Designing a minibinder against DprA-like DNA processing chain A

Target sequence: MIVAGTGHRDLRDRDWIAGQIEKALIDMGASLVYVGMASGADLLMAKISWGLGIPFIAAKPWRGHKPRQADEYDYGRALHYADEVINVTNYDSYPGAWVYEERNRYMVDNADAYLAVLEAGRTGGTYNCVKYASRKGKSGIIIDPLMREVTKLG

Starting binder: MNFSKESLELFEEIKELFAEIRKETKDYELAVEIHAAMGAAKLSDDVEGKKRLVRVLKKILEAVR

In silico complex, binder last:
């Protein structure tokens, strides 16, 4: 099963989230994971996929995309261990906020299902990604650290 | 959490209704919206708000069965 990963950049209860990501990837039978290379859930999913021996694709929203300073180590390791690094757009400099949506839609379009770290009631790119995937009829798993619940859709 | 017993019990009922709705339909967009609404319910000791959500979810469940 090819899985598109998405989730918040700031994670409450990172250890619990990590355990749920690991369990979800195993339960889904993930054979390939797309990760968006943002802080938080994206880099955590890369780390866990690597630890499970599941190949992952690093989907950068633009060619010149760079991590925050605090993420440099994890980001560099994710690039090194990824089975493939993809530039969803070929801009060298930040082209605008729309590029994150384009990266998310690219990943969902190439996946069978999604895995999301999404807190109930939170708006933004993660919520929009899950809505897009749902509109496309994709099944998925929502890991909700606010409610401490895991919801399967499909 | 220091919410009332009634508020906690209502939230458990909300979760059960959501699970039943997910068994009855593959309208994933609807399911995502219900999940979003549950966040506000989880964070509040608003018993009347939870009662309203229970009533809405029961109507949705009847509609999808």

Every structure here, and every gain, loss or tie in binding, is computed rather than measured.

Binder A36, in helix 2, makes a backbone-to-backbone hydrogen bond with target G121. What is the expected affinity change for A36S?

Result: A predicted increase, making this design the current lead. Serine keeps the backbone bond and adds no steady contact. Its small hydroxyl may suit the polar surroundings of this loop, but the contacts do not explain the gain.

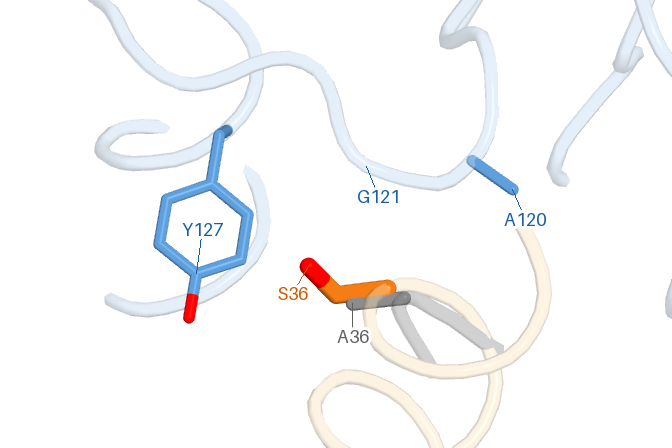
A36S beside target A120, G121 and Y127, with the old side chain gray, the new one orange and target residues blue. These views use one predicted model apiece and draw its polar contacts as dashes; the text follows the consensus of the predictions, so the two can differ.

Binder K15, in helix 1, forms a salt bridge with target E149. Following K15M, how does the design compare with the current lead?

Result: It is predicted to bind worse, so lysine stays. Methionine still lies against E149, but it is uncharged, and losing the salt bridge probably accounts for the drop.

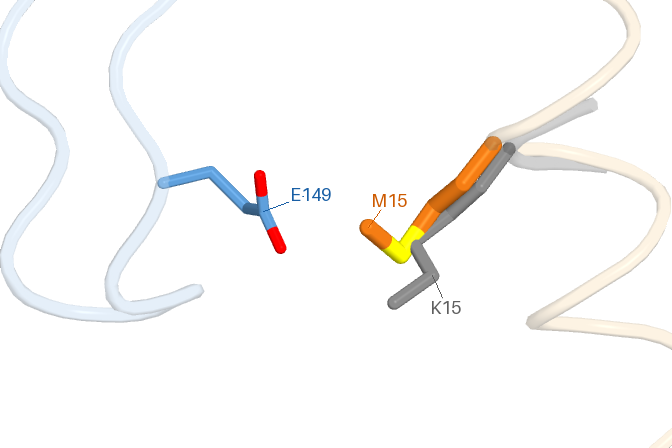
K15M beside target E149.

Binder A31, in helix 2, rests against target L153. Is A31L one to keep or toss?

Result: Keep; predicted binding improves, and this becomes the current lead. The larger leucine likely buries more of L153's hydrophobic surface. Elsewhere, binder Y28 gains target S139 and binder H35 gains target I142, while binder F11, R22 and E29 lose touch with target M147, L153 and K131, respectively.

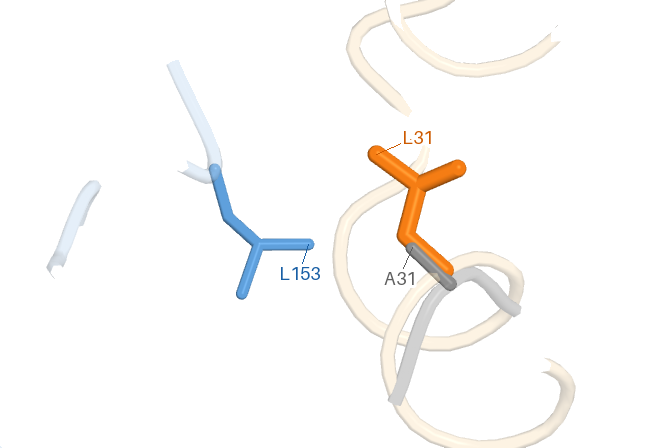
A31L beside target L153.

Binder E33, in helix 2, hydrogen-bonds to target Y127. Would E33Q leave the design binding any differently?

Result: No, essentially no differently in the prediction, and the lead stands. Glutamine makes no steady contact, while binder S36 now meets Y127. The charge and hydrogen bond both appear dispensable.

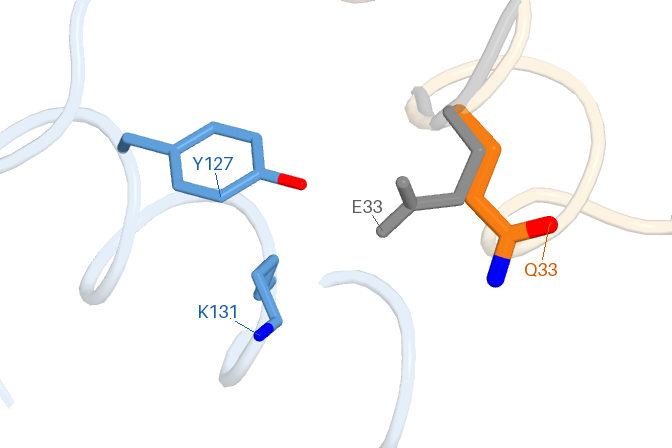
E33Q beside target Y127 and K131.

Binder L31 packs against target L153. Might L31M make the design a weaker binder?

Result: Yes, a much weaker one in the model, so leucine stays. Methionine still touches L153, and binder V32 gains target Y127, but binder H35 loses target I142. Hydrophobicity alone seems insufficient; branched leucine may fit more snugly than a flexible, unbranched chain.

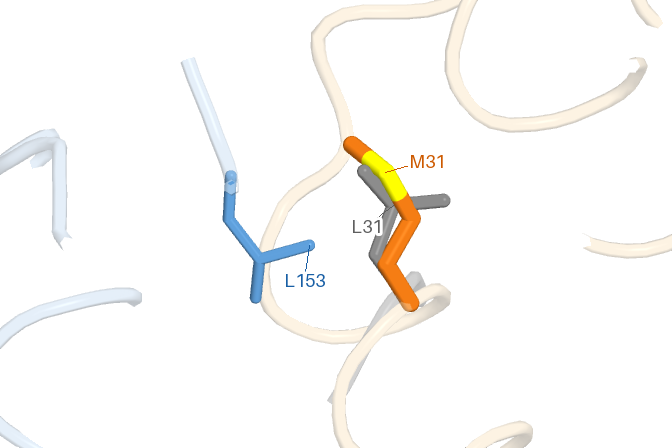
L31M beside target L153.

Binder R22, in helix 1, lies against target T151. Is R22K a gain, a loss or a wash?

Result: A predicted loss, and the substitution is dropped. Lysine keeps both the positive charge and the T151 contact, so the contacts leave the difference unexplained.

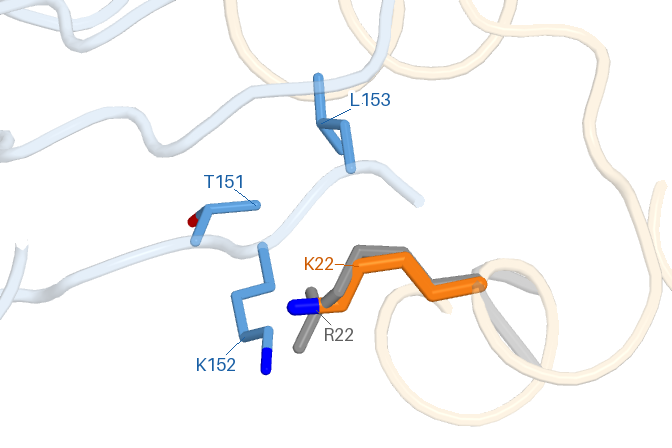
R22K beside target T151, K152 and L153.

Binder Y28, in helix 2, spreads across target S134, G137, K138, S139, L153 and G154. What affinity change is expected for Y28M?

Result: A predicted decrease, so tyrosine remains. Methionine loses K138 and S139 while keeping the rest. A slender chain probably cannot cover this patch as a broad, flat ring does.

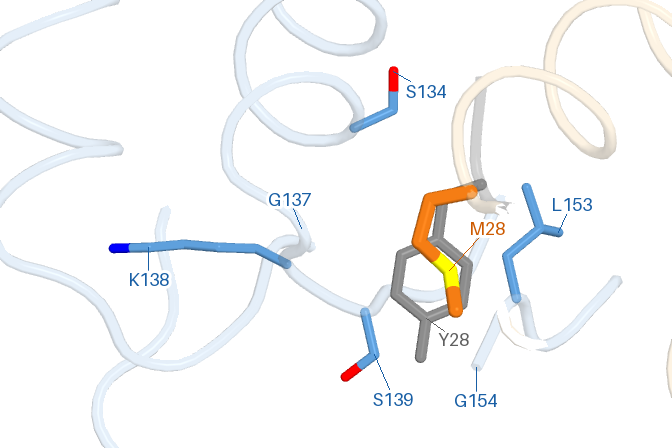
Y28M beside target S134, G137, K138, S139, L153 and G154.

Back at binder R22, which touches target T151, how does the design compare with the current lead following R22V?

Result: It is predicted to bind far better and takes over as the current lead. Valine keeps the T151 contact, binder F11 regains target M147, and binder V32 and S36 both settle against target Y127. A compact hydrophobic side chain may suit the threonine's methyl group better than either long, charged one, perhaps letting the whole binder seat more closely.

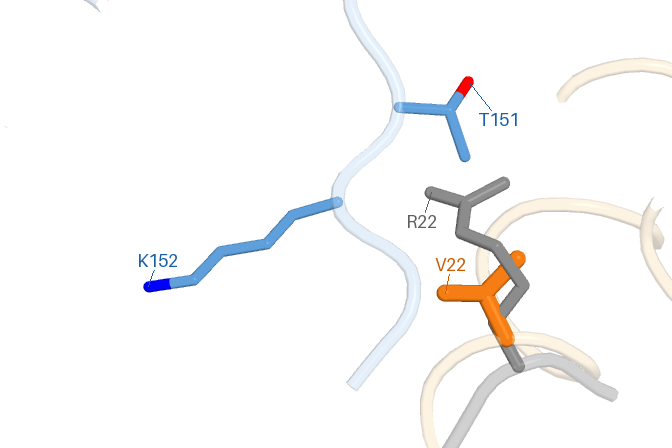
R22V beside target T151 and K152.

Binder E29, in helix 2, lies against S134 and R135 on a target helix. Should we keep or toss E29W?

Result: Toss; predicted binding worsens sharply. Tryptophan touches target K131 and R135 but not S134. Binder E33 picks up a salt bridge with K131, yet binder V32 and S36 both lose target Y127. The bulky ring may push helix 2 out of its preferred position.

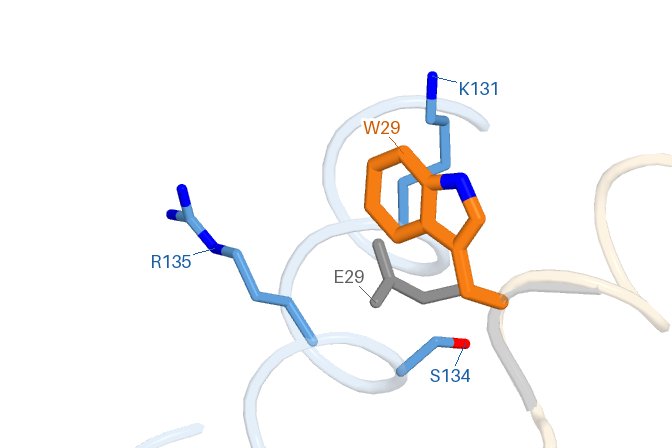
E29W beside target K131, S134 and R135.

Would E29M, replacing that same glutamate against target S134 and R135, change binding?

Result: No, the prediction is about the same, and the lead keeps E29. Methionine holds both contacts and adds target K131. This suggests that tryptophan's trouble comes from its bulk more than from the missing negative charge.

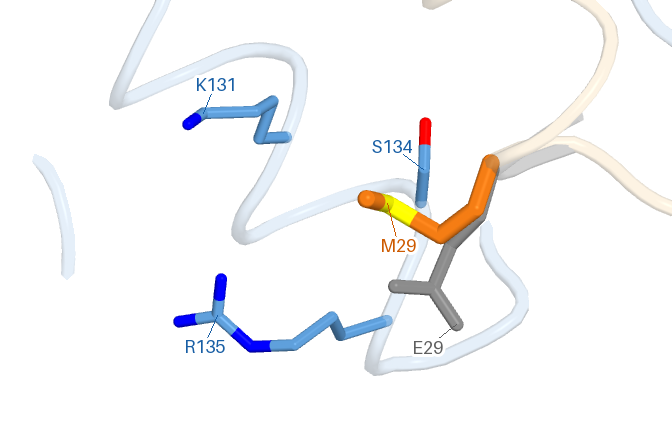
E29M beside target K131, S134 and R135.

Binder K15 both packs against target E149 and pairs with its charge. Does K15N weaken the binder?

Result: Yes, it is predicted to be weaker, and lysine is retained. Short, neutral asparagine makes no steady contact, and a new one between binder K42 and target M147 does not compensate. As with methionine, the missing salt bridge is the likely cause.

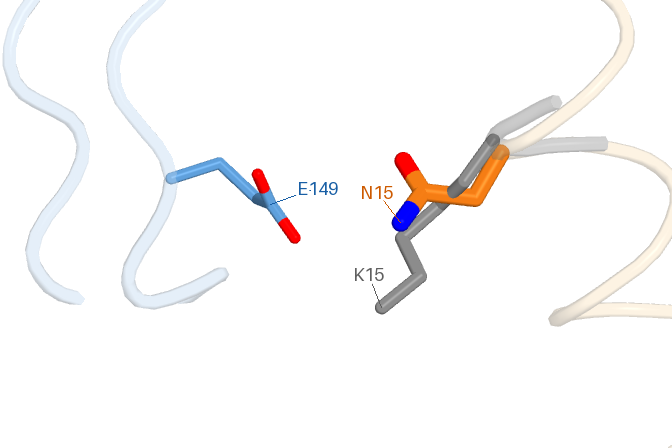
K15N beside target E149.

Binder K42, in helix 2, leans on L146 in a target loop. As a quick check, is K42Q a gain, a loss or a wash?

Result: A computed loss, so K42 stays. Glutamine touches target L146 and M147 and hydrogen-bonds to the L146 backbone. These added contacts do not explain the drop, though lysine's charge or longer hydrocarbon stem may matter.

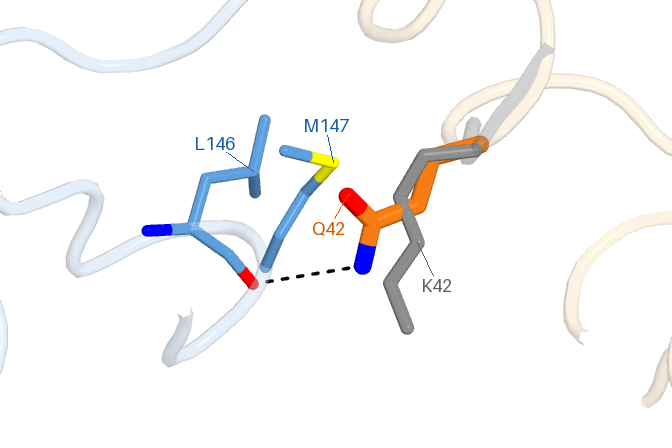
K42Q beside target L146 and M147.

Binder G39, in helix 2, only grazes target A120, G121 and L146. What is the expected affinity change for G39V?

Result: A large predicted decrease, and glycine stays. The model cannot place this design on the target with confidence, so its contacts are unknown. The helix probably passes too close to these loops to leave room for valine.

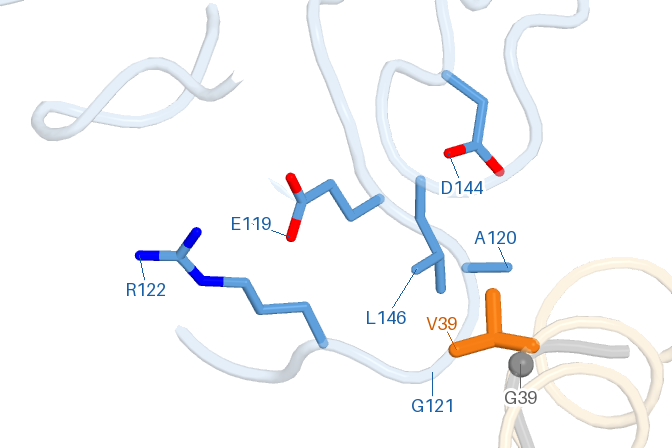
G39V laid onto the earlier design's pose, beside target E119, A120, G121, R122, D144 and L146.

Binder Y28 still covers target S134, G137, K138, S139, L153 and G154. Following Y28F, how does binding compare with the current lead?

Result: It is predicted to be comparable, and the lead is unchanged. Phenylalanine keeps every contact. Together with the methionine design, this suggests that the ring matters and the hydroxyl adds little.

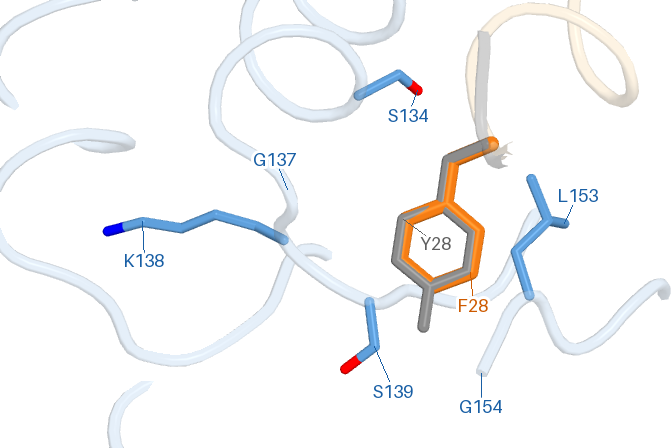
Y28F beside target S134, G137, K138, S139, L153 and G154.

In the current lead, binder E33 has no steady contact with the target. Is E33F a keep or a toss?

Result: Either; predicted binding is about the same, so E33 remains. Phenylalanine finds no steady partner either, and binder V32 loses target Y127. Having accepted both an amide and an aromatic ring, this position appears peripheral.

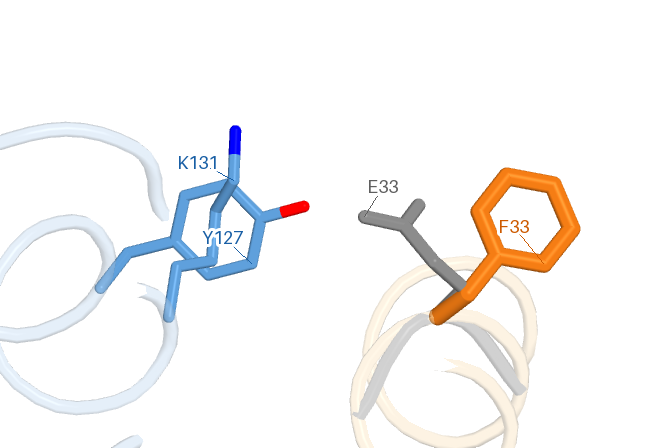
E33F beside target Y127 and K131.

Returning to binder L31 and its contact with target L153, would L31R make the design bind any differently?

Result: Yes, far more weakly in the prediction, and leucine is kept. No reliable bound arrangement emerges. A long, charged side chain is probably costly to bury against L153, and, like methionine, it lacks leucine's compact shape.

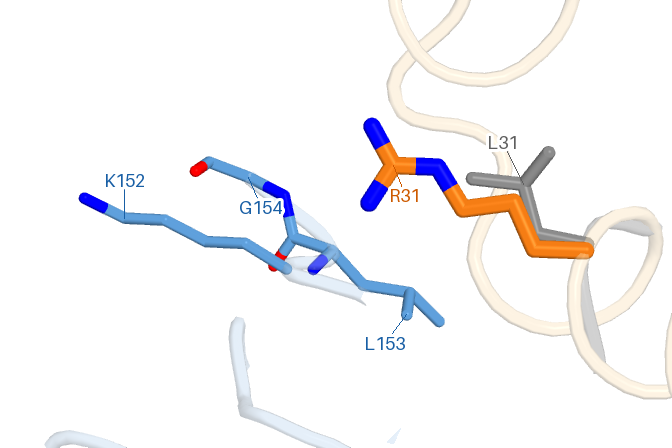
L31R laid onto the earlier design's pose, beside target K152, L153 and G154.

Binder H35, in helix 2, packs against target L118 and A120 and hydrogen-bonds to target D144. Might H35F make this a weaker binder?

Result: Yes, predicted binding is much weaker, so histidine stays. Phenylalanine touches target L118, E119, A120, I142 and D144 but cannot make the hydrogen bond. Binder V22 loses target T151, binder S36 loses its backbone bond to target G121, and binder K42 shifts from target L146 to M147. The larger, nonpolar ring likely leaves D144 without a partner and disturbs the surrounding fit.

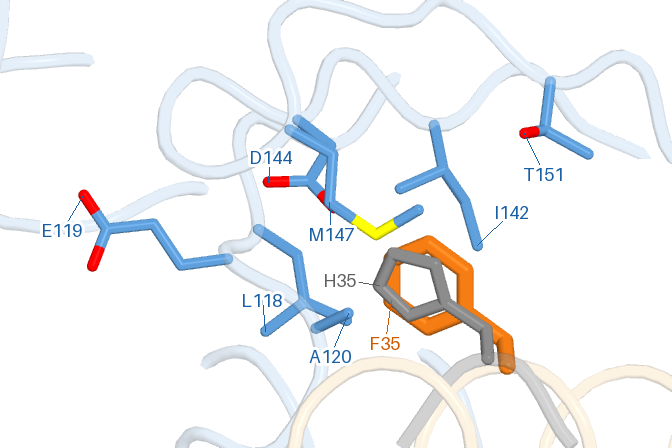
H35F beside target L118, E119, A120, I142, D144, M147 and T151.

The best design overall carries A36S, A31L and R22V. It is predicted to bind far better than the starting binder, with a confidently modelled interface.

Final binder: MNFSKESLELFEEIKELFAEIVKETKDYELLVEIHSAMGAAKLSDDVEGKKRLVRVLKKILEAVR

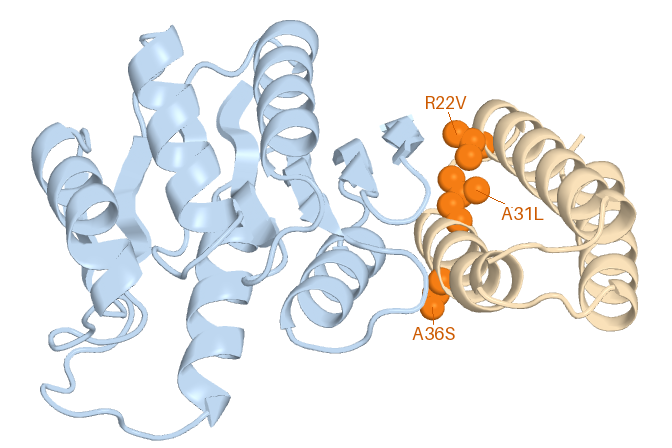
The final complex, with the target pale blue, the binder pale orange and side chains that differ from the start as orange spheres.

What does this target want? The predictions favor compact, branched hydrophobic side chains along the target strand: valine at binder position 22 against T151 and leucine at 31 against L153. They favor an aromatic ring at 28 over the patch around target K138 and S139, lysine at 15 to pair with target E149, and histidine at 35 to hydrogen-bond with target D144. Near the target's G121 and L146 loops, they favor serine at 36, glycine at 39 and lysine at 42. Binder F11, F18, V32, M38 and L43 add hydrophobic contacts, though none is tested by substitution.

Binder position 33 looks tolerant, and 29 accepts methionine. The predictions argue against a bulky ring at 29, a long chain at 22 or 31, a neutral residue at 15, and anything that crowds position 39 or removes the hydrogen bond at 35.